Q: Which surface does this minibinder cover on the MyTH4 domain of Arabidopsis thaliana kinesin-like protein KIN-14E?

Target: FQKDPIPTSLLKINSDLVSRATKLFHLILKYMGVDSSDRSTPPSLDERIDLVGKLFKKTLKRVELRDELFAQISKQTRHNPDRQYLIKAWELMYLCASSMPPSKDIGGYLSEYIHNVAHDATIEPDAQVLAVNTLKALKRSIKAGPRHTTPGREEIEALL

Starting binder: SKDYKDMTPEERASEREADAAFDRNSRDAVRRYRERMRAAGAGDKAGRERAHQLFRQDLARILKDYFAN

Backbone model:
């Protein structure tokens, strides 16, 4: 977990995608409500739905960016001492896993990580149930492939 | 496990049923947990710890049932 933007992608990706990767992390920080400035108000539900839509528009058709997105969300769930930031990061993990898979290779690593969190008796209960639901959602999206279109507002609200 | 496109109709129906059971059981586990936490309130530490324990047992059972098939 970190509050500051990343200077480059977490994964080794095509150099012309790196600036898109760093923009994904800004969107993740905004969704989580992480504020490294004087902003005190967390985003509303409507603002969060808009941020999710932007994440999907940037990643749905580009597996390299889906891999990077899942790596970035995983980073934000690791060693995260803030209960609300942790829950919001797991909400993103769940929403993304419900809609699209990473590559096969990243899917294996991601499934192992989420499995370990889902069985961790020390984790925050609200994060643990999100991890349990994410593991099932990821199994389904790996089998089905990515959605053709960004999920709508009502669908995002129903998942949350 | 098998890609969805390579499944028989029977396998697809079995997976849809397993998903529905998972979703029902997950929602029910959350509902029971919240009810127990509400009933315990802030002053009943033992009641809150028992609510956490029962919730984790429910989640472990849900995972076992879903991934055993």
């Amino acid at each position: 977990f970190q509050k500051d933007p990343i200077p480059t992608s977490l994964l080794k990706i095509n150099s012309d995608l790196v600036s898109r990767a760093t923009k994904l992390f800004h969107l993740i920080l905004k969704y989580m409500g992480v504020d490294s400035s004087d902003r005190s108000t967390p985003p509303s539900l409507d603002e969060r739905i808009d941020l999710v839509g932007k994440l999907f528009k940037k990643t749905l058709k580009r597996v390299e960016l889906r891999d990077e997105l899942f790596a970035q969300i995983s980073k934000q769930t690791r060693h995260n001492p803030d209960r609300q930031y942790l829950i919001k990061a797991w909400e993103l993990m769940y929403l993304c896993a419900s809609s699209m898979p990473p590559s096969k290779d990243i899917g294996g690593y991601l499934s192992e990580y989420i499995h370990n969190v889902a069985h961790d008796a020390t984790i925050e209960p609200d994060a643990q149930v999100l991890a349990v639901n994410t593991l099932k959602a990821l199994k389904r999206s790996i089998k089905a492939g990515p959605r053709h279109t960004t999920p709508g507002r009502e669908e995002i609200e129903a998942l949350l | 496990s098998k890609d969805y496109k390579d499944m028989t109709p029977e396998e697809r129906a079995s997976e849809r049923e397993a998903d529905a059971a998972f979703d029902r059981n997950s929602r029910d586990a959350v509902r029971r947990y919240r009810e127990r936490m509400r009933a315990a309130g802030a002053g009943d530490k033992a009641g809150r710890e028992r609510a956490h324990q029962l919730f984790r047992q429910d989640l472990a059972r849900i995972l076992k049932d879903y991934f055993a098939n």

A: Two binder helices cover a mostly helical stretch of the target, running from nonpolar P125, V129 and V132 to positively charged K136, K139, R140 and K143. The structures and the binding outcomes drawn from them are all computed, not measured.

Q: On the binder's first helix, E15 forms a salt bridge with target K143, while D19 pairs with target R140 and rests against K136. With E15D and D19L, would it hold on more firmly?

A: No, far less firmly, the prediction says. The mutant has no reliable bound pose. Shortening one acid and removing the other may undo both bridges, though their effects can't be separated.

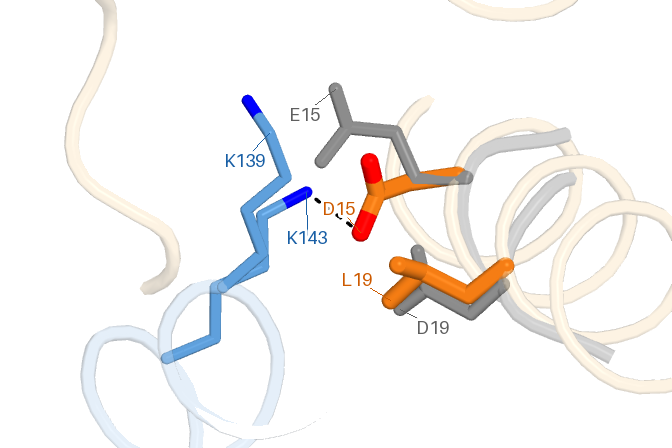
E15D and D19L near target K139 and K143, with the old binder laid onto the new pose, old side chains gray, new ones orange and target residues blue. Each close-up shows one of several predicted models, with close polar atoms joined by dashes; the discussion ignores those that don't recur across predictions.

Q: Binder Y66, on the second helix, lies against target K136 and K139. Will Y66D engage the target more strongly?

A: No, it is predicted to engage less strongly. The aspartate bridges to both lysines, but binder D23 loses its bridge to K136. Charge pairing apparently doesn't replace the ring's packing.

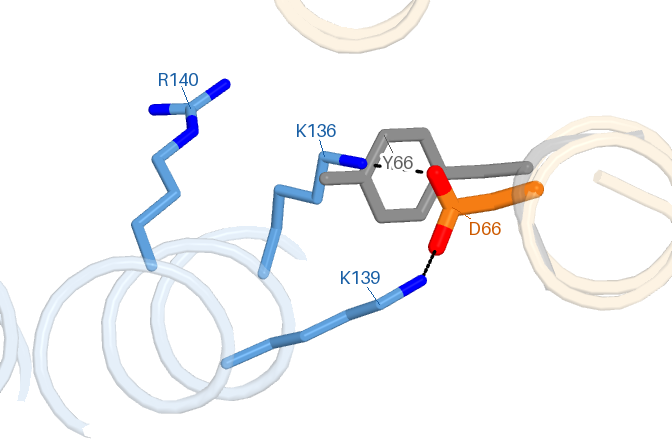
Y66D beside target K136, K139 and R140.

Q: Take E15N alone, changing the binder acid that pairs with target K143. Tighter, looser or the same?

A: Far looser, as modelled, with no dependable placement on the target. Neutral asparagine can't form a salt bridge, which this parent sequence may rely on.

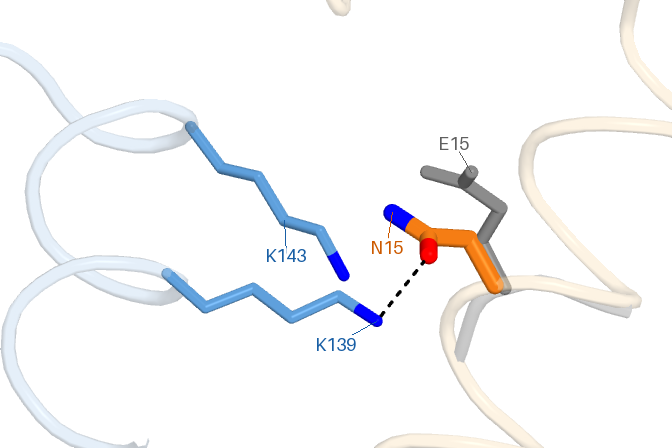
E15N near target K139 and K143, with the old binder overlaid on the new pose.

Q: Y66W enlarges the binder ring lying against target K136 and K139. Is it worth it?

A: Probably not; binding is predicted to fall sharply. No convincing complex emerges, so a poor fit for the bulkier ring is only a guess.

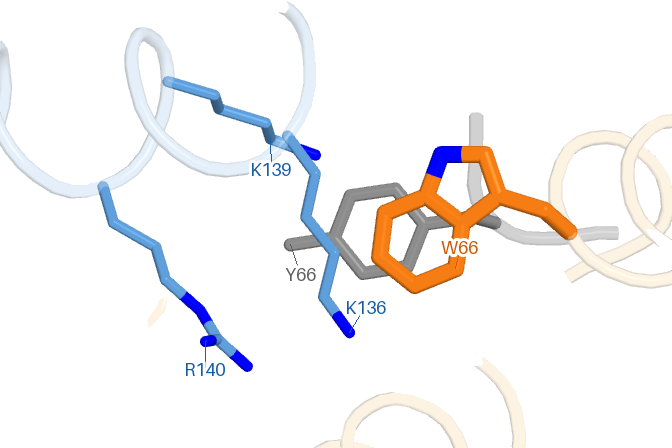
Y66W with target K136, K139 and R140.

Q: Binder K2, in a loop, only grazes target K143. Is the K2D mutant predicted to be the better binder?

A: No, it is predicted to be much worse, and its pose is uncertain. An acid near a lysine sounds attractive, and the faint original contact doesn't explain the loss.

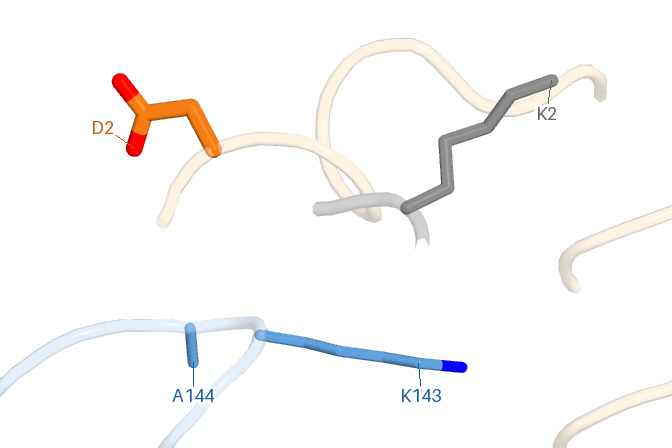
K2D near target K143 and A144, with the old binder overlaid on the new pose.

Q: What's the verdict on Y66A, which removes the binder's ring from target K136 and K139?

A: Unfavorable: much weaker predicted binding, without a settled pose. Alanine offers neither tyrosine's packing surface nor the charge that may partly compensate in aspartate.

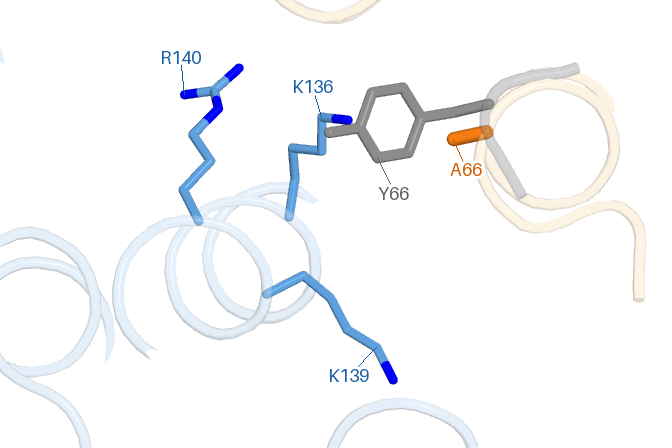
Y66A alongside target K136, K139 and R140.

Q: Binder S26, on the first helix, hydrogen-bonds to target N133. Would S26V give a firmer hold?

A: Yes, a far firmer one is predicted, and this mutant becomes the parent sequence. The valine only brushes target V129, V132 and N133, while binder L63 gains contact with target L135 and some other packing lapses. Valine may suit the nonpolar neighbors better, though such light contacts hardly explain the size of the gain.

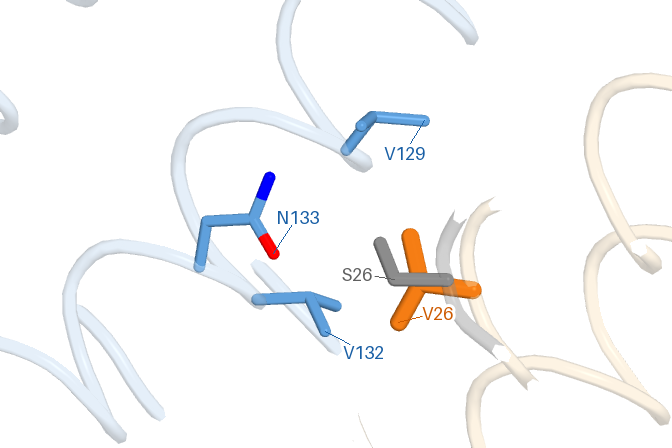
S26V among target V129, V132 and N133.

Q: Binder F67, on the second helix, now sits against target L135 and K139. Will F67M strengthen the engagement?

A: No, weaker engagement is expected. Methionine keeps L135 but loses K139, and binder L59 comes off target V132. A flat, rigid ring may span this spot better than a flexible chain.

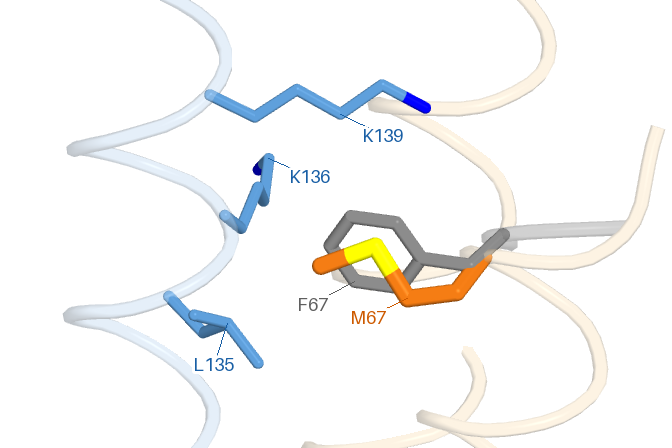
F67M beside target L135, K136 and K139.

Q: With V26 in place, binder E15 bridges to both target R140 and K143. Is E15N tighter, looser or the same here?

A: Slightly looser, by prediction. The asparagine makes no lasting contact, but binder Y4 and D19 pick up contacts with R140. The same change costs much less here, perhaps because V26 makes the interface more tolerant.

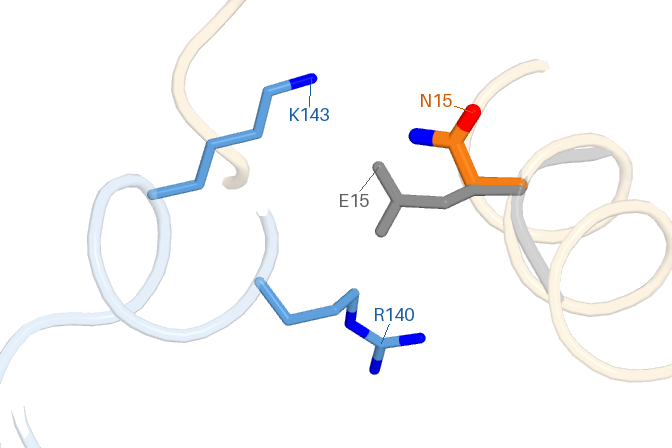
E15N with target R140 and K143.

Q: Binder D19 touches target K136 and bridges to R140, while binder Y66 lies on target K136 and K139. Are D19E and Y66Q worth making together?

A: Probably not; a steep drop in binding is predicted, with no trustworthy pose. Losing the tyrosine is a plausible cause, given the other mutants there, but the longer acid may contribute.

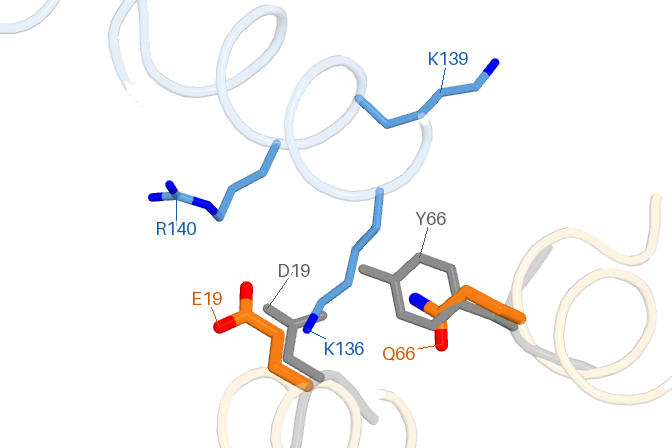
D19E and Y66Q near target K136, K139 and R140.

Q: Neither D3 in the binder's opening loop nor S14 on its first helix steadily touches the target. Does the D3L and S14A mutant bind better?

A: Yes, it is predicted to, and both changes join the parent sequence. Binder L3 and M7 settle against target K143, and binder Y4 makes a backbone-to-backbone hydrogen bond with it, although binder E15 loses its bridge to target R140. A14 has no steady contact. Leucine may anchor the loop along the lysine's hydrocarbon stem, and alanine may stabilize the helix, but neither can be credited alone.

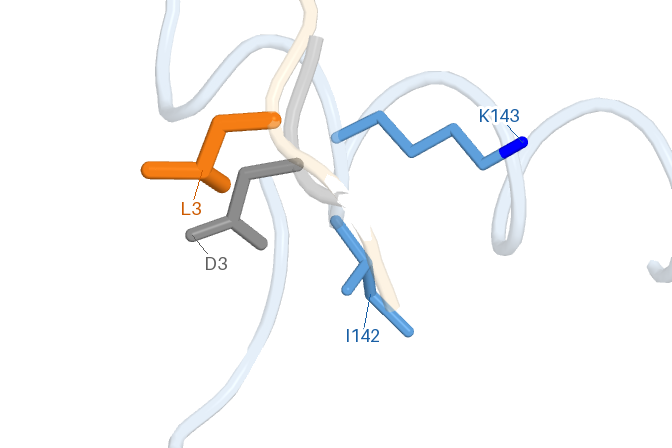
D3L beside target I142 and K143.

Q: The binder's terminal N69 has no stable contact with the target. What's the verdict on N69V?

A: Indifferent: no real difference in predicted binding, so the parent sequence keeps N69. Valine finds no steady partner either, which probably explains it.

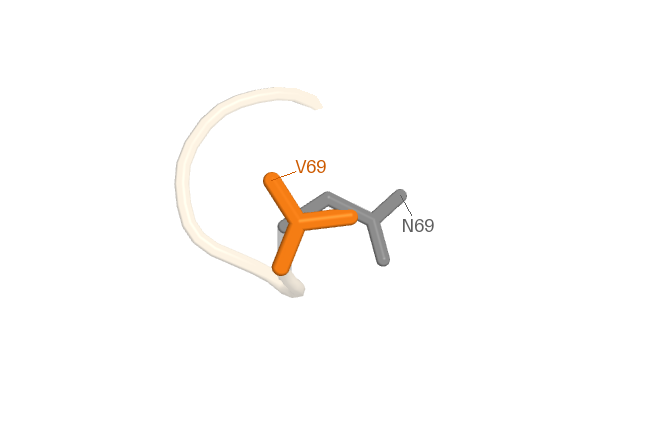
N69V, with no target residue close enough to draw.

Q: Binder Y33, on the first helix, rests on target P125, and binder Y66 on target K136 and K139. Would Y33L with Y66E hold more firmly?

A: No, less firmly, as computed. The leucine scarcely reaches P125. The glutamate bridges to both lysines, while binder D23 switches from target K136 to R140. Lost ring packing at either site could be responsible; as with Y66D, new salt bridges don't guarantee a gain.

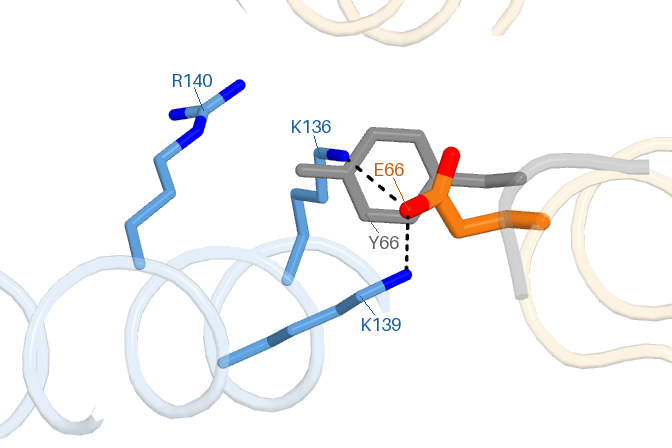
Y66E with target K136, K139 and R140.

Q: Binder Y4, in the loop, touches target K143 and A144 and bonds to the K143 backbone. Will Y4D engage the target more strongly?

A: Yes, slightly more strongly in the prediction, making this the parent sequence. The aspartate keeps those contacts and adds a salt bridge to target R140, which binder E15 also regains, while binder M7 leaves K143. An acid probably suits this spot because it adds charge pairing while the backbone bond survives.

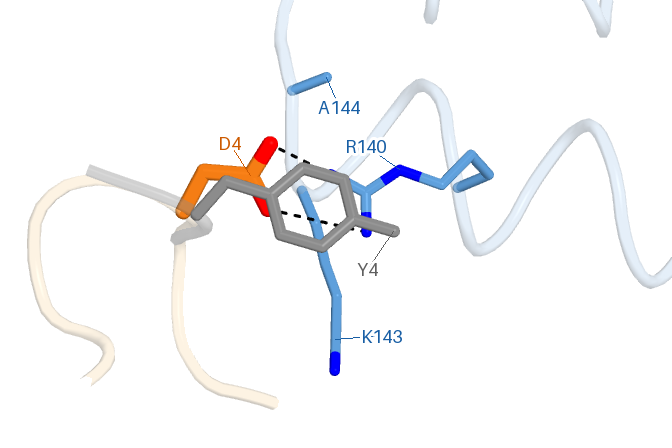
Y4D beside target R140, K143 and A144.

Q: Binder R56, on the second helix, leans on A121 in a target loop. Is R56F tighter, looser or the same?

A: Looser, by prediction. Yet phenylalanine touches target H119, D120, A121 and Q128, so the contacts don't explain the decline. Arginine's charge may be better suited to the neighborhood of acidic D120.

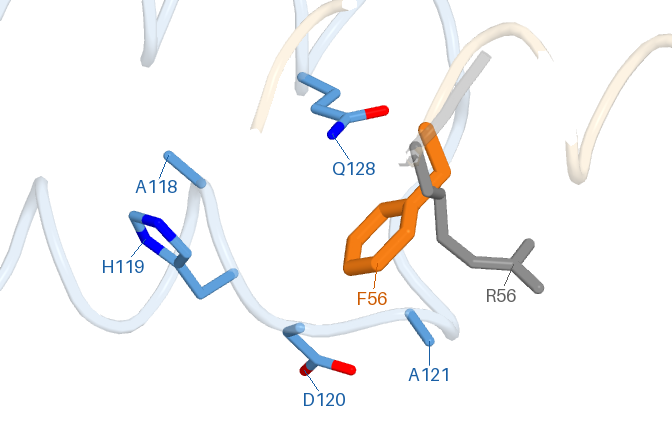
R56F near target A118, H119, D120, A121 and Q128.

Q: Y33E puts an acid where the binder's ring meets target P125. Is that worthwhile?

A: Probably not; predicted binding falls a long way. Glutamate makes no persistent contact, and binder H52 also loses P125. Aromatic rings stack well on proline, which leucine seems to imitate poorly and glutamate not at all.

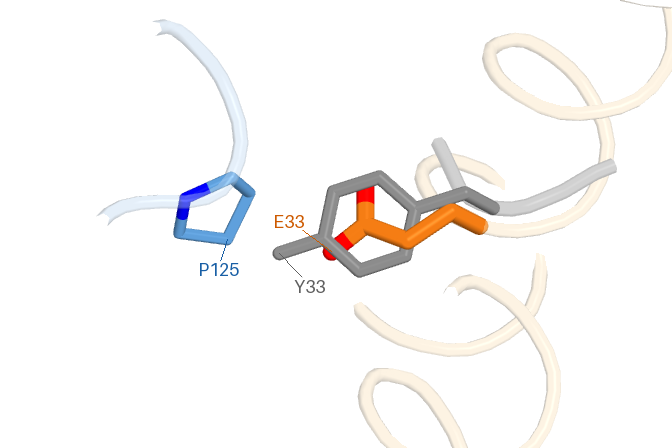
Y33E with target P125.

Q: Which design ranks best overall?

A: The one carrying D3L, Y4D, S14A and S26V. It has a confidently modelled interface and is predicted to bind far better than the start.

Its sequence: SKLDKDMTPEERAAEREADAAFDRNVRDAVRRYRERMRAAGAGDKAGRERAHQLFRQDLARILKDYFAN

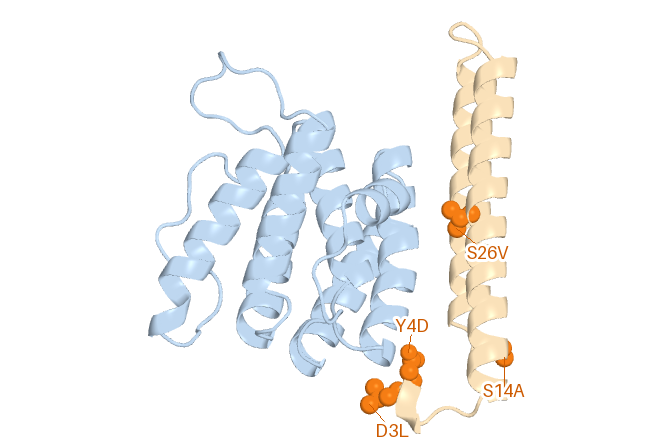
The whole final complex, with the target pale blue, the binder pale orange and side chains that differ from the start as orange spheres.

Q: What does this target want from a binder?

A: The predictions favor nonpolar side chains over target P125, V129, V132 and L135. Binder F22, V30, Y33, F55, L59, L63 and F67 supply that cover, and valine beats serine at binder position 26 by a wide margin.

Toward target K136, R140 and K143, they favor acids at binder positions 4, 15, 19 and 23, though only 4 and 15 have support from single changes. They also favor binder L3 against K143, paired with A14 in the binder's helix.

They disfavor treating every nearby lysine as a place for an acid: binder position 2 does better as lysine, and 66 does best as tyrosine. They also argue against giving up the binder's rings at 33 and 67, or trading its R56 for phenylalanine just to touch more of the target.